# A nanobody against a DUF469 family protein

The starting design is a 116-residue nanobody that sits across the β-strands and neighbouring loops of a DUF469 family protein from an Acidobacteriota bacterium. Every structure here is modelled, and every verdict on binding is a prediction drawn from the modelled interface, not a measurement.

Target: MGMVKSKLKRRLRKKFHLGEFQEFGFDVSVNFKKGNGEIQFDKFWNAFIGEIEKNGLVCGGGGDYNGWQVFVTSERKFASPTSSDKERIRIWLESCFEVENCKVGEFLDAWNDPKWNY

Starting binder: QVQLQESGGGLVQAGGSLRLSCAASGNTFSIARMGWYRQAPGKEREFVAGIIIFHTKYADSVKGRFTISRDNAKNTVYLQMNSLKPEDTAVYYCAAVLMFEDFAYWGQGTQVTVSS

This is the structural model for those sequences.
């Protein structure tokens, strides 16, 4: 697999999640304002998950009443969130009263990102 | 910050099995990726297996013999090592990468010795 990956046959590109079979995602970090109650946190989390899932996305991660971090990707195989998806999520978070600040990361290859090569 | 503690290493005969554990503590909710690396004397550290939120990845030399898994309730990652060979002898390190970071936190390592 040391060759230019875009020149591999389709079967190998699909097997190794390369080219058109790449699956991207992005990190999201949220810090909450102090004074939010446990009930408010649960309602916010459910609303966020609803926002993520209504456009065919999923996320994994966790947190507590101070904040959480998640990785967001598409629920469909061989699909990725779009730049519009990322921007919509950023705007949604910035509009939430409960949020002190949020951070939305760059797209990362969920399978082959160089971070896995330590 | 997170802290990682490996365990489960030891001496085993070729063909045998061991299960390594890596317990994480601290800011464990921010962990996006965890993995196992190994370093034999006189050699560079090499990737063995990794687990990210949705996927696992293995070095070619261990595919089919090693399995990485995670128990989120215990904040622990496991490496099940089967069909061990003398060339698997190394210090095995657990590593974790937090979201928004591109550097790793490392455990102290656990020695695995496979005798022929």
């Amino acid at each position: 697999m040391g060759m230019v990956k875009s020149k591999l046959k389709r079967r190998l590109r699909k097997k190794f999640h390369l080219g058109e079979f790449q699956e991207f995602g992005f990190d999201v970090s949220v810090n909450f304002k102090k004074g939010n109650g446990e009930i408010q946190f649960d309602k916010f989390w459910n609303a966020f998950i609803g926002e993520i899932e209504k456009n065919g996305l999923v996320c994994g991660g966790g947190g507590d009443y101070n904040g959480w971090q998640v990785f967001v990707t598409s629920e469909r195989k061989f699909a990725s969130p779009t730049s519009s998806d990322k921007e919509r999520i950023r705007i949604w978070l910035e509009s939430c009263f409960e949020v002190e600040n949020c951070k939305v990361g760059e797209f990362l290859d969920a399978w082959n990102d160089p971070k896995w090569n330590y | 910050q997170v802290q990682l503690q490996e365990s489960g290493g030891g001496l085993v005969q070729a063909g045998g099995s061991l299960r390594l554990s890596c317990a994480a503590s601290g800011n464990t909710f921010s962990i996006a990726r965890m993995g196992w690396y190994r370093q034999a004397p006189g050699k560079e550290r090499e990737f063995v297996a990794g687990i990210i939120i949705f996927h696992t990845k293995y070095a070619d030399s261990v595919k089919g013999r090693f399995t990485i898994s995670r128990d989120n309730a215990k904040n622990t990652v496991y490496l099940q090592m089967n069909s061990l060979k003398p060339e698997d002898t190394a210090v095995y390190y657990c590593a974790a990468v937090l979201m928004f970071e591109d550097f790793a936190y490392w455990g102290q390592g656990t020695q695995v010795t496979v005798s022929s």

Numbering is sequential along each chain, with no antibody scheme applied. CDR1 lies over the target's glycine-rich loop at G62 and G63, while CDR2 covers target G60, F71 and W111. In CDR3, binder M99 and F100 rest on the strands around target D27. Framework residues Y37 and W106 meet the target's tail at W116 and Y118. Each mutant is made from, and compared with, the best design so far, called the baseline.

## The loops over the target's strands

The first replacement is M99→A, removing a methionine that lies against target D27, Q69 and V70. Predicted binding is enhanced, and this becomes the baseline. Alanine still touches D27 and Q69, while binder A32 settles on target G60 and binder R33 reaches target F71 and D113. Some hydrogen bonds go, but the shorter side chain may let CDR1 sit closer.

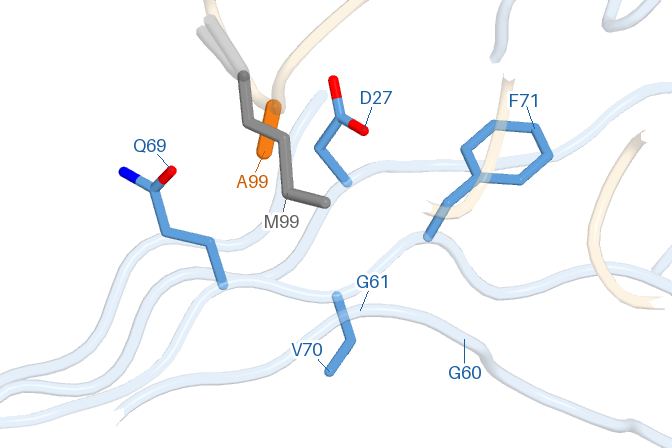
M99→A near target D27, Q69 and V70, with the old side chain gray, the new one orange and target residues blue. Only one of the repeated predictions is pictured each time, with dashes for its possible hydrogen bonds; the text counts only contacts that most of the models share.

A32→R replaces the CDR1 alanine now resting on target G60. This variant is predicted to engage the target far less strongly than the baseline. The arginine forms a salt bridge with target D27 and lies against F71, L108 and W116, but binder R33 loses F71. Its bulk probably costs more than the charge pair returns.

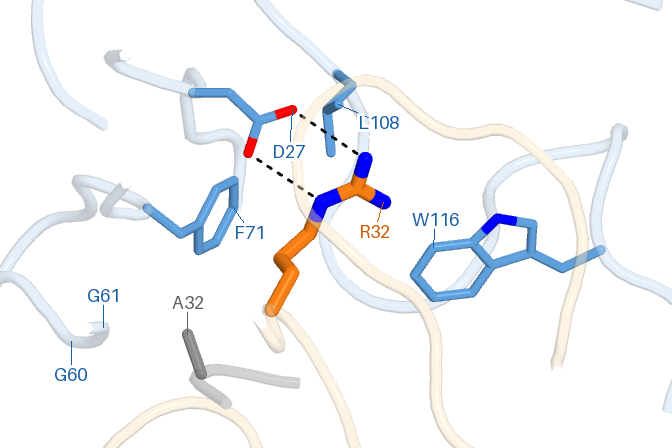
A32→R with target D27, G60, F71, L108 and W116.

A99→F/D102→Q changes the alanine on target D27 and Q69, along with an aspartate that grazes target K115. With both, the complex is expected to be less stable. Phenylalanine extends to target V70 and F71, and glutamine stays marginal. The ring may crowd the strands, though the two replacements cannot be separated here.

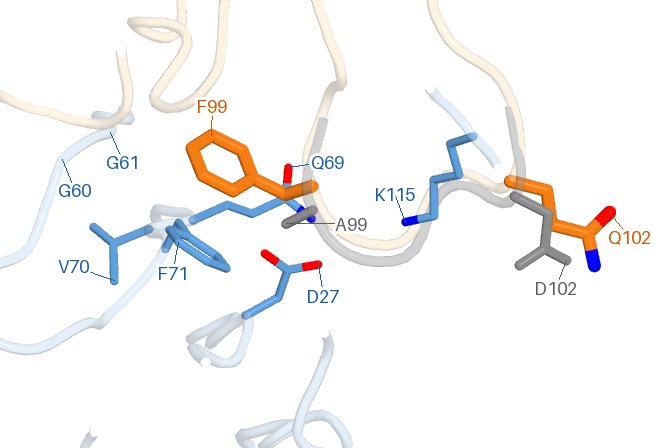
A99→F/D102→Q with target D27, Q69, V70, F71 and K115.

Mutant F54→H/A99→M alters a CDR2 phenylalanine lying on target V58 and E75, and restores methionine over D27 and Q69. Modelled binding improves, giving a new baseline. The pose shifts: H54 meets target W111, and M99 touches D27 and K115. Binder R33 forms a salt bridge with target D27, and framework Y37 and F47 engage target W116. This design differs from the start only by H54, so the histidine probably favors the new seating.

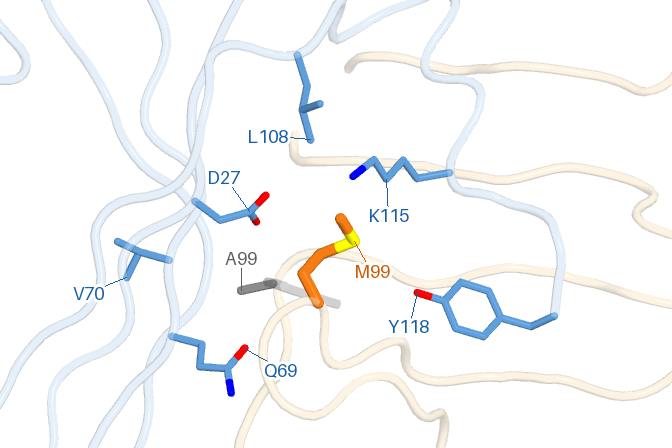
The A99→M replacement with target D27, Q69, V70 and K115.

## CDR1 and CDR2, from the glycine-rich loop to the tail

K57→N shortens a CDR2 lysine that leans on target N112 and W116. The variant is predicted to bind about as strongly as the baseline, which keeps its lysine. Asparagine hydrogen-bonds to the backbone of target W111 and touches P114 and W116, apparently an even trade.

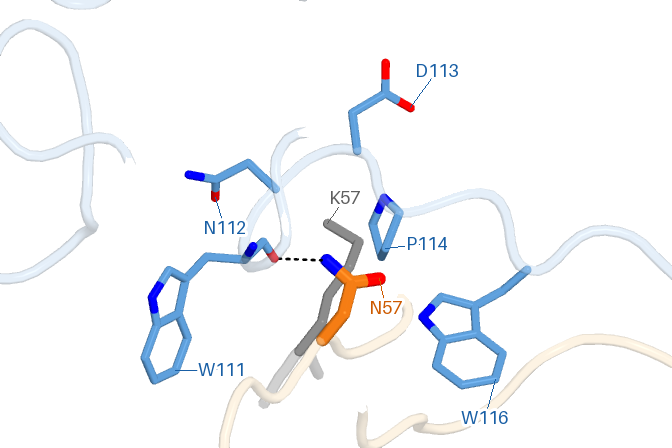
K57→N with target W111, N112, P114 and W116.

I31→V/R33→A trims an isoleucine that only brushes target G61, and an arginine that pairs with D27 and rests on W116. The complex is expected to be far less stable, and the model cannot place the binder reliably. Losing the arginine is the natural suspect, but neither replacement is tested alone.

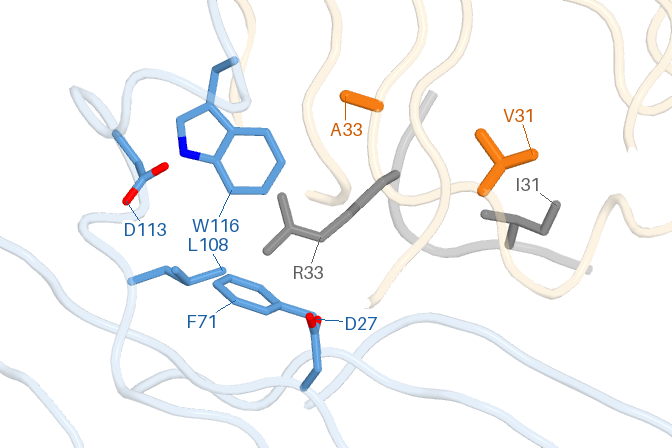
I31→V/R33→A with target D27, F71, D113 and W116.

Mutant A32→Q lengthens an alanine that now just skims target G60, G61 and F71. Predicted binding is diminished. Glutamine hydrogen-bonds to target D27, and binder R33 loses its salt bridge there. As with arginine at 32, a long side chain seems to intrude on space that R33 uses.

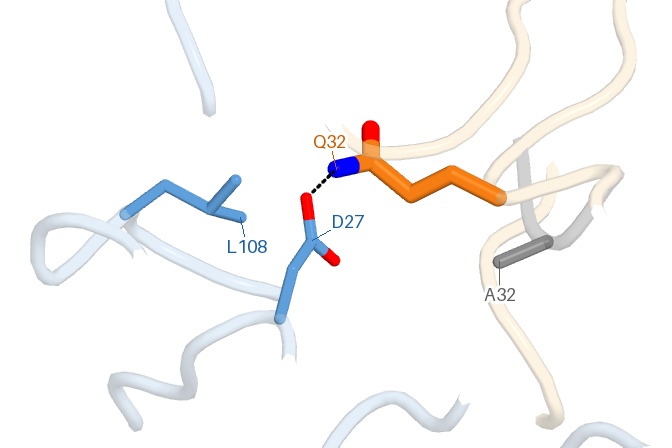
A32→Q with target D27 and L108, the old binder laid onto the new pose.

I53→S replaces the CDR2 isoleucine covering target C59, G60 and F71. Computed binding is far weaker than the baseline's. Serine makes a hydrogen bond to the G60 backbone but gives up the packing. A glycine in a strand leaves a shallow hollow, which a branched hydrocarbon probably fills much better than a small hydroxyl group.

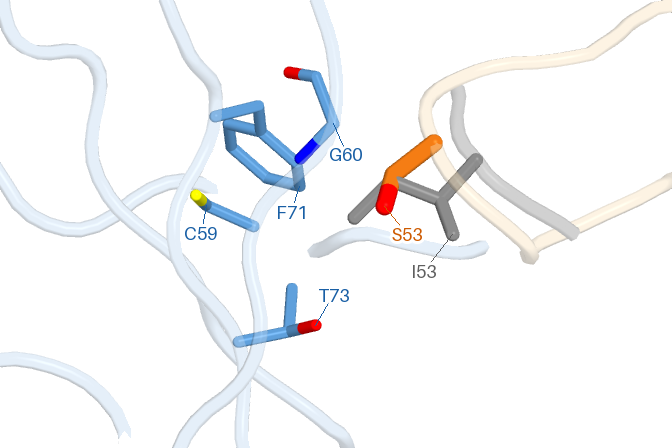
I53→S with target C59, G60 and F71.

Suppose the binder acquires F29→Y, adding a hydroxyl to a ring only lightly in contact with target G63 and D64. The predicted complex is far less stable. Y29 lies on G62 and G63 and makes a backbone hydrogen bond with G62, but the binder shifts. Its R33 leaves target D27, and its F47 and I52 leave W116. The local gain seems to come at the expense of more important contacts.

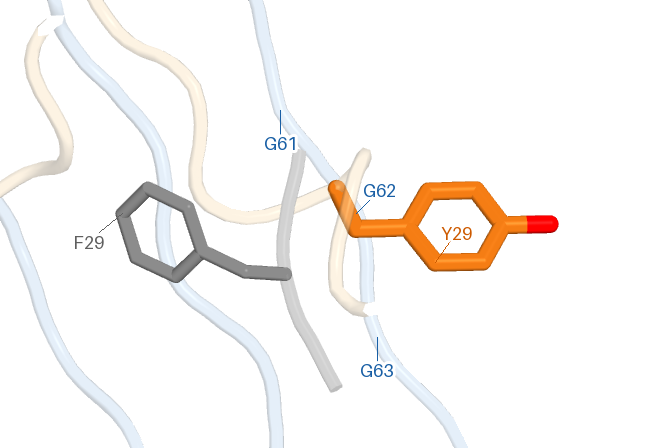
F29→Y with target G61, G62 and G63, the old binder laid onto the new pose.

Mutant I53→P returns to the isoleucine on target C59, G60 and F71. Predicted binding falls sharply. Proline keeps C59 and G60 but misses F71, and the pose moves, again breaking the binder's R33 salt bridge and loosening its hold on target W116. Serine and proline both fall short of F71, which suggests that this reach matters.

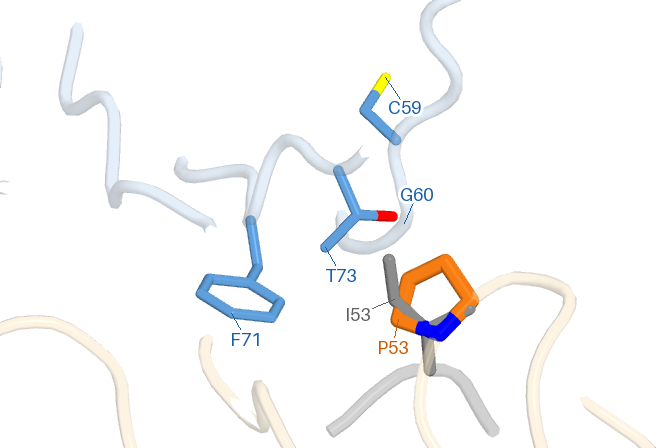
I53→P with target C59, G60 and F71.

G50→V adds a side chain at the base of CDR2, where glycine makes only glancing contact with target W116. The variant is predicted to engage far less strongly than the baseline, and no dependable binding arrangement emerges. Valine may occupy room that the tryptophan needs.

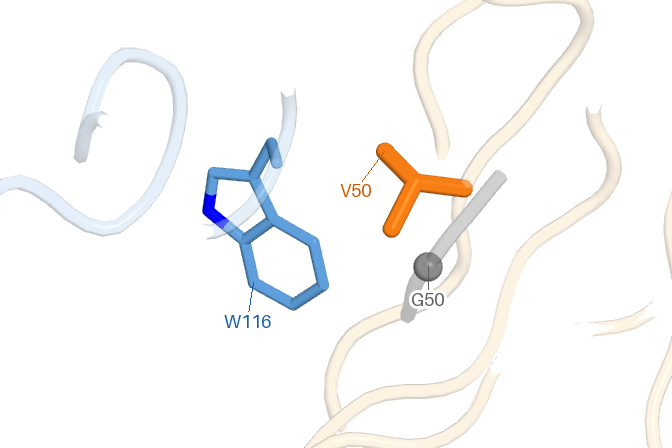
G50→V beside target W116.

## CDR3 and the surface around target W116

M99→I swaps the methionine on target D27 and K115 for a branched side chain. The complex is expected to be more stable, and I99 joins the baseline. Isoleucine touches the same residues, so the contacts do not explain the gain. Its more limited flexibility may help.

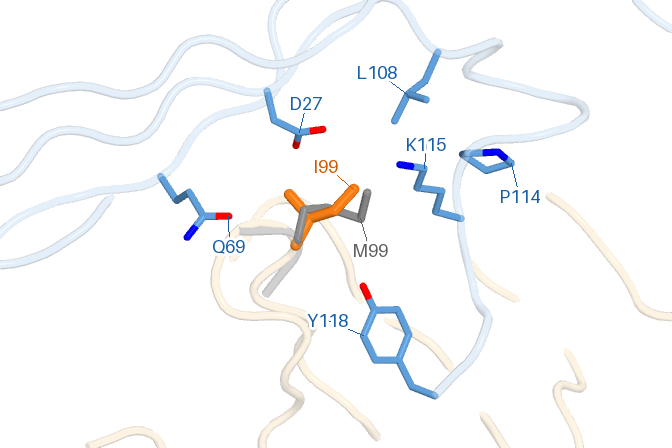
M99→I with target D27, L108, K115 and Y118.

Mutant A32→S/I99→M changes the alanine skimming target G60, G61 and F71, and the isoleucine on D27 and K115. Modelled binding is greatly diminished. Serine only grazes F71, while methionine lies across D27, Q69, V70 and F71. The pose shifts, and binder R33 loses both target D27 and the P114 backbone. Restoring methionine undoes the previous gain, and serine may add to the loss.

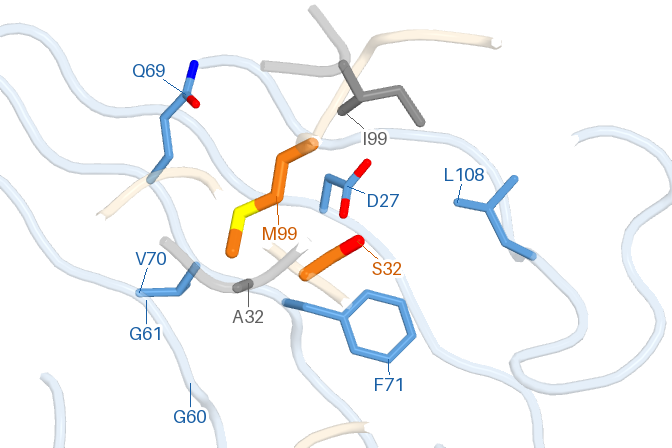
A32→S/I99→M with target D27, G60, Q69, V70 and F71.

G50→T puts a polar side chain on the glycine beside target W116. Predicted binding is far weaker than the baseline's, and the binder's placement is again uncertain. Threonine and valine have much the same shape, so size is a likelier problem than polarity, though glycine's backbone freedom could also matter.

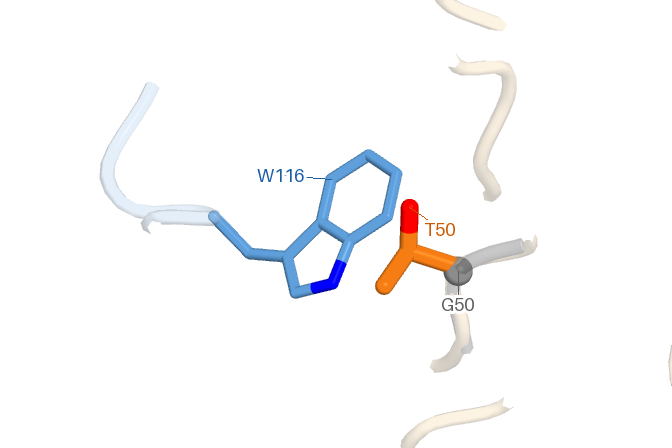
G50→T beside target W116, the variant laid onto the earlier design's pose.

D102→N removes the charge from a CDR3 aspartate that now brushes target Y118. The complex is expected to be about as stable as before, and the baseline keeps D102. Asparagine is equally peripheral, so the charge seems to contribute little in this pose.

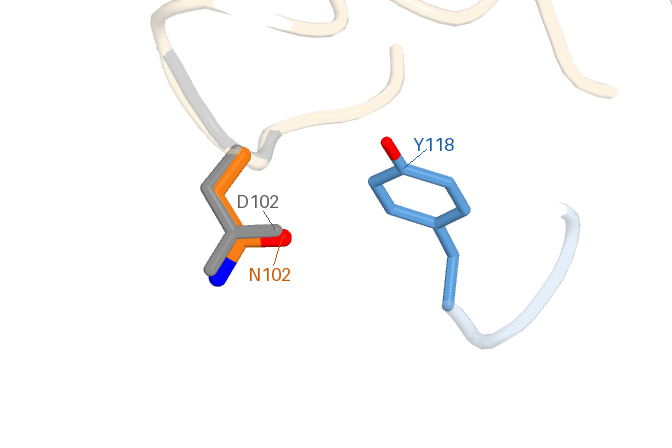
D102→N beside target Y118.

Mutant I52→L moves the branch point of a CDR2 side chain lying against target F71, P114 and W116. Predicted binding is enhanced, and the replacement is kept. Leucine retains F71 and P114 and trades W116 for A110. Binder D102 gains a hydrogen bond to target Y118, while binder F29 and K57 lose some packing. Leucine's shape plausibly suits this hydrophobic patch better.

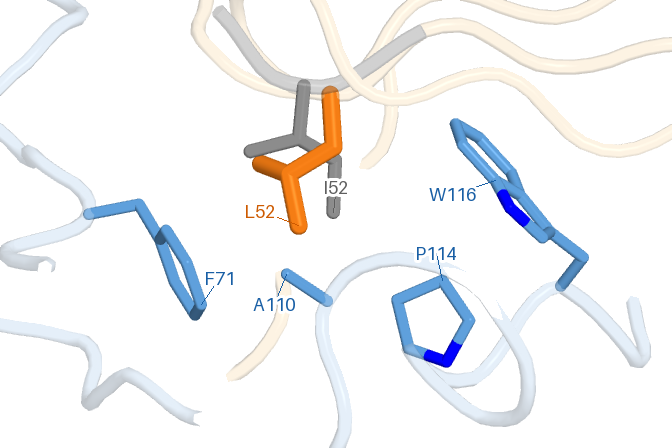
I52→L with target F71, A110, P114 and W116.

## What this target wants from a binder

The best design carries I52→L/F54→H/M99→I. It is predicted to bind far better than the start, with a confidently modelled interface.

Final binder: QVQLQESGGGLVQAGGSLRLSCAASGNTFSIARMGWYRQAPGKEREFVAGILIHHTKYADSVKGRFTISRDNAKNTVYLQMNSLKPEDTAVYYCAAVLIFEDFAYWGQGTQVTVSS

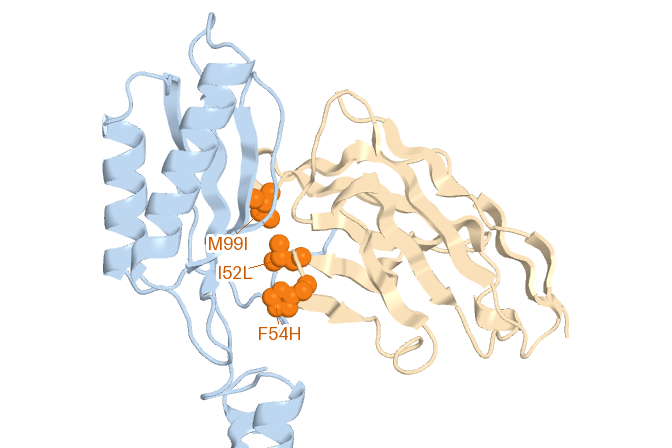
The final complex, target pale blue and binder pale orange, with side chains that differ from the start as orange spheres.

The predictions favor arginine at binder position 33, pairing with target D27, hydrogen-bonding to the P114 backbone and resting on W116. Several weaker mutants lose that salt bridge. They also favor branched hydrophobic side chains at 52 and 53, leucine and isoleucine respectively, around target F71. Histidine suits 54, against target W111, and isoleucine is preferred to methionine at 99 in this pose.

Binder F100 spreads over the target's strands, and Y37, F47, V97 and W106 cradle target W116 and Y118. None of these is varied, so only the modelled contacts argue for keeping them. Binder positions 57 and 102 both tolerate asparagine.

The models disfavor β-branched residues in place of binder G50, long side chains in place of A32, serine or proline at 53, and tyrosine at 29. Several of those replacements add a hydrogen bond or salt bridge and still weaken predicted binding, so a new polar contact appears worthwhile only if the packing around target F71 and W116, and the R33 salt bridge, survive.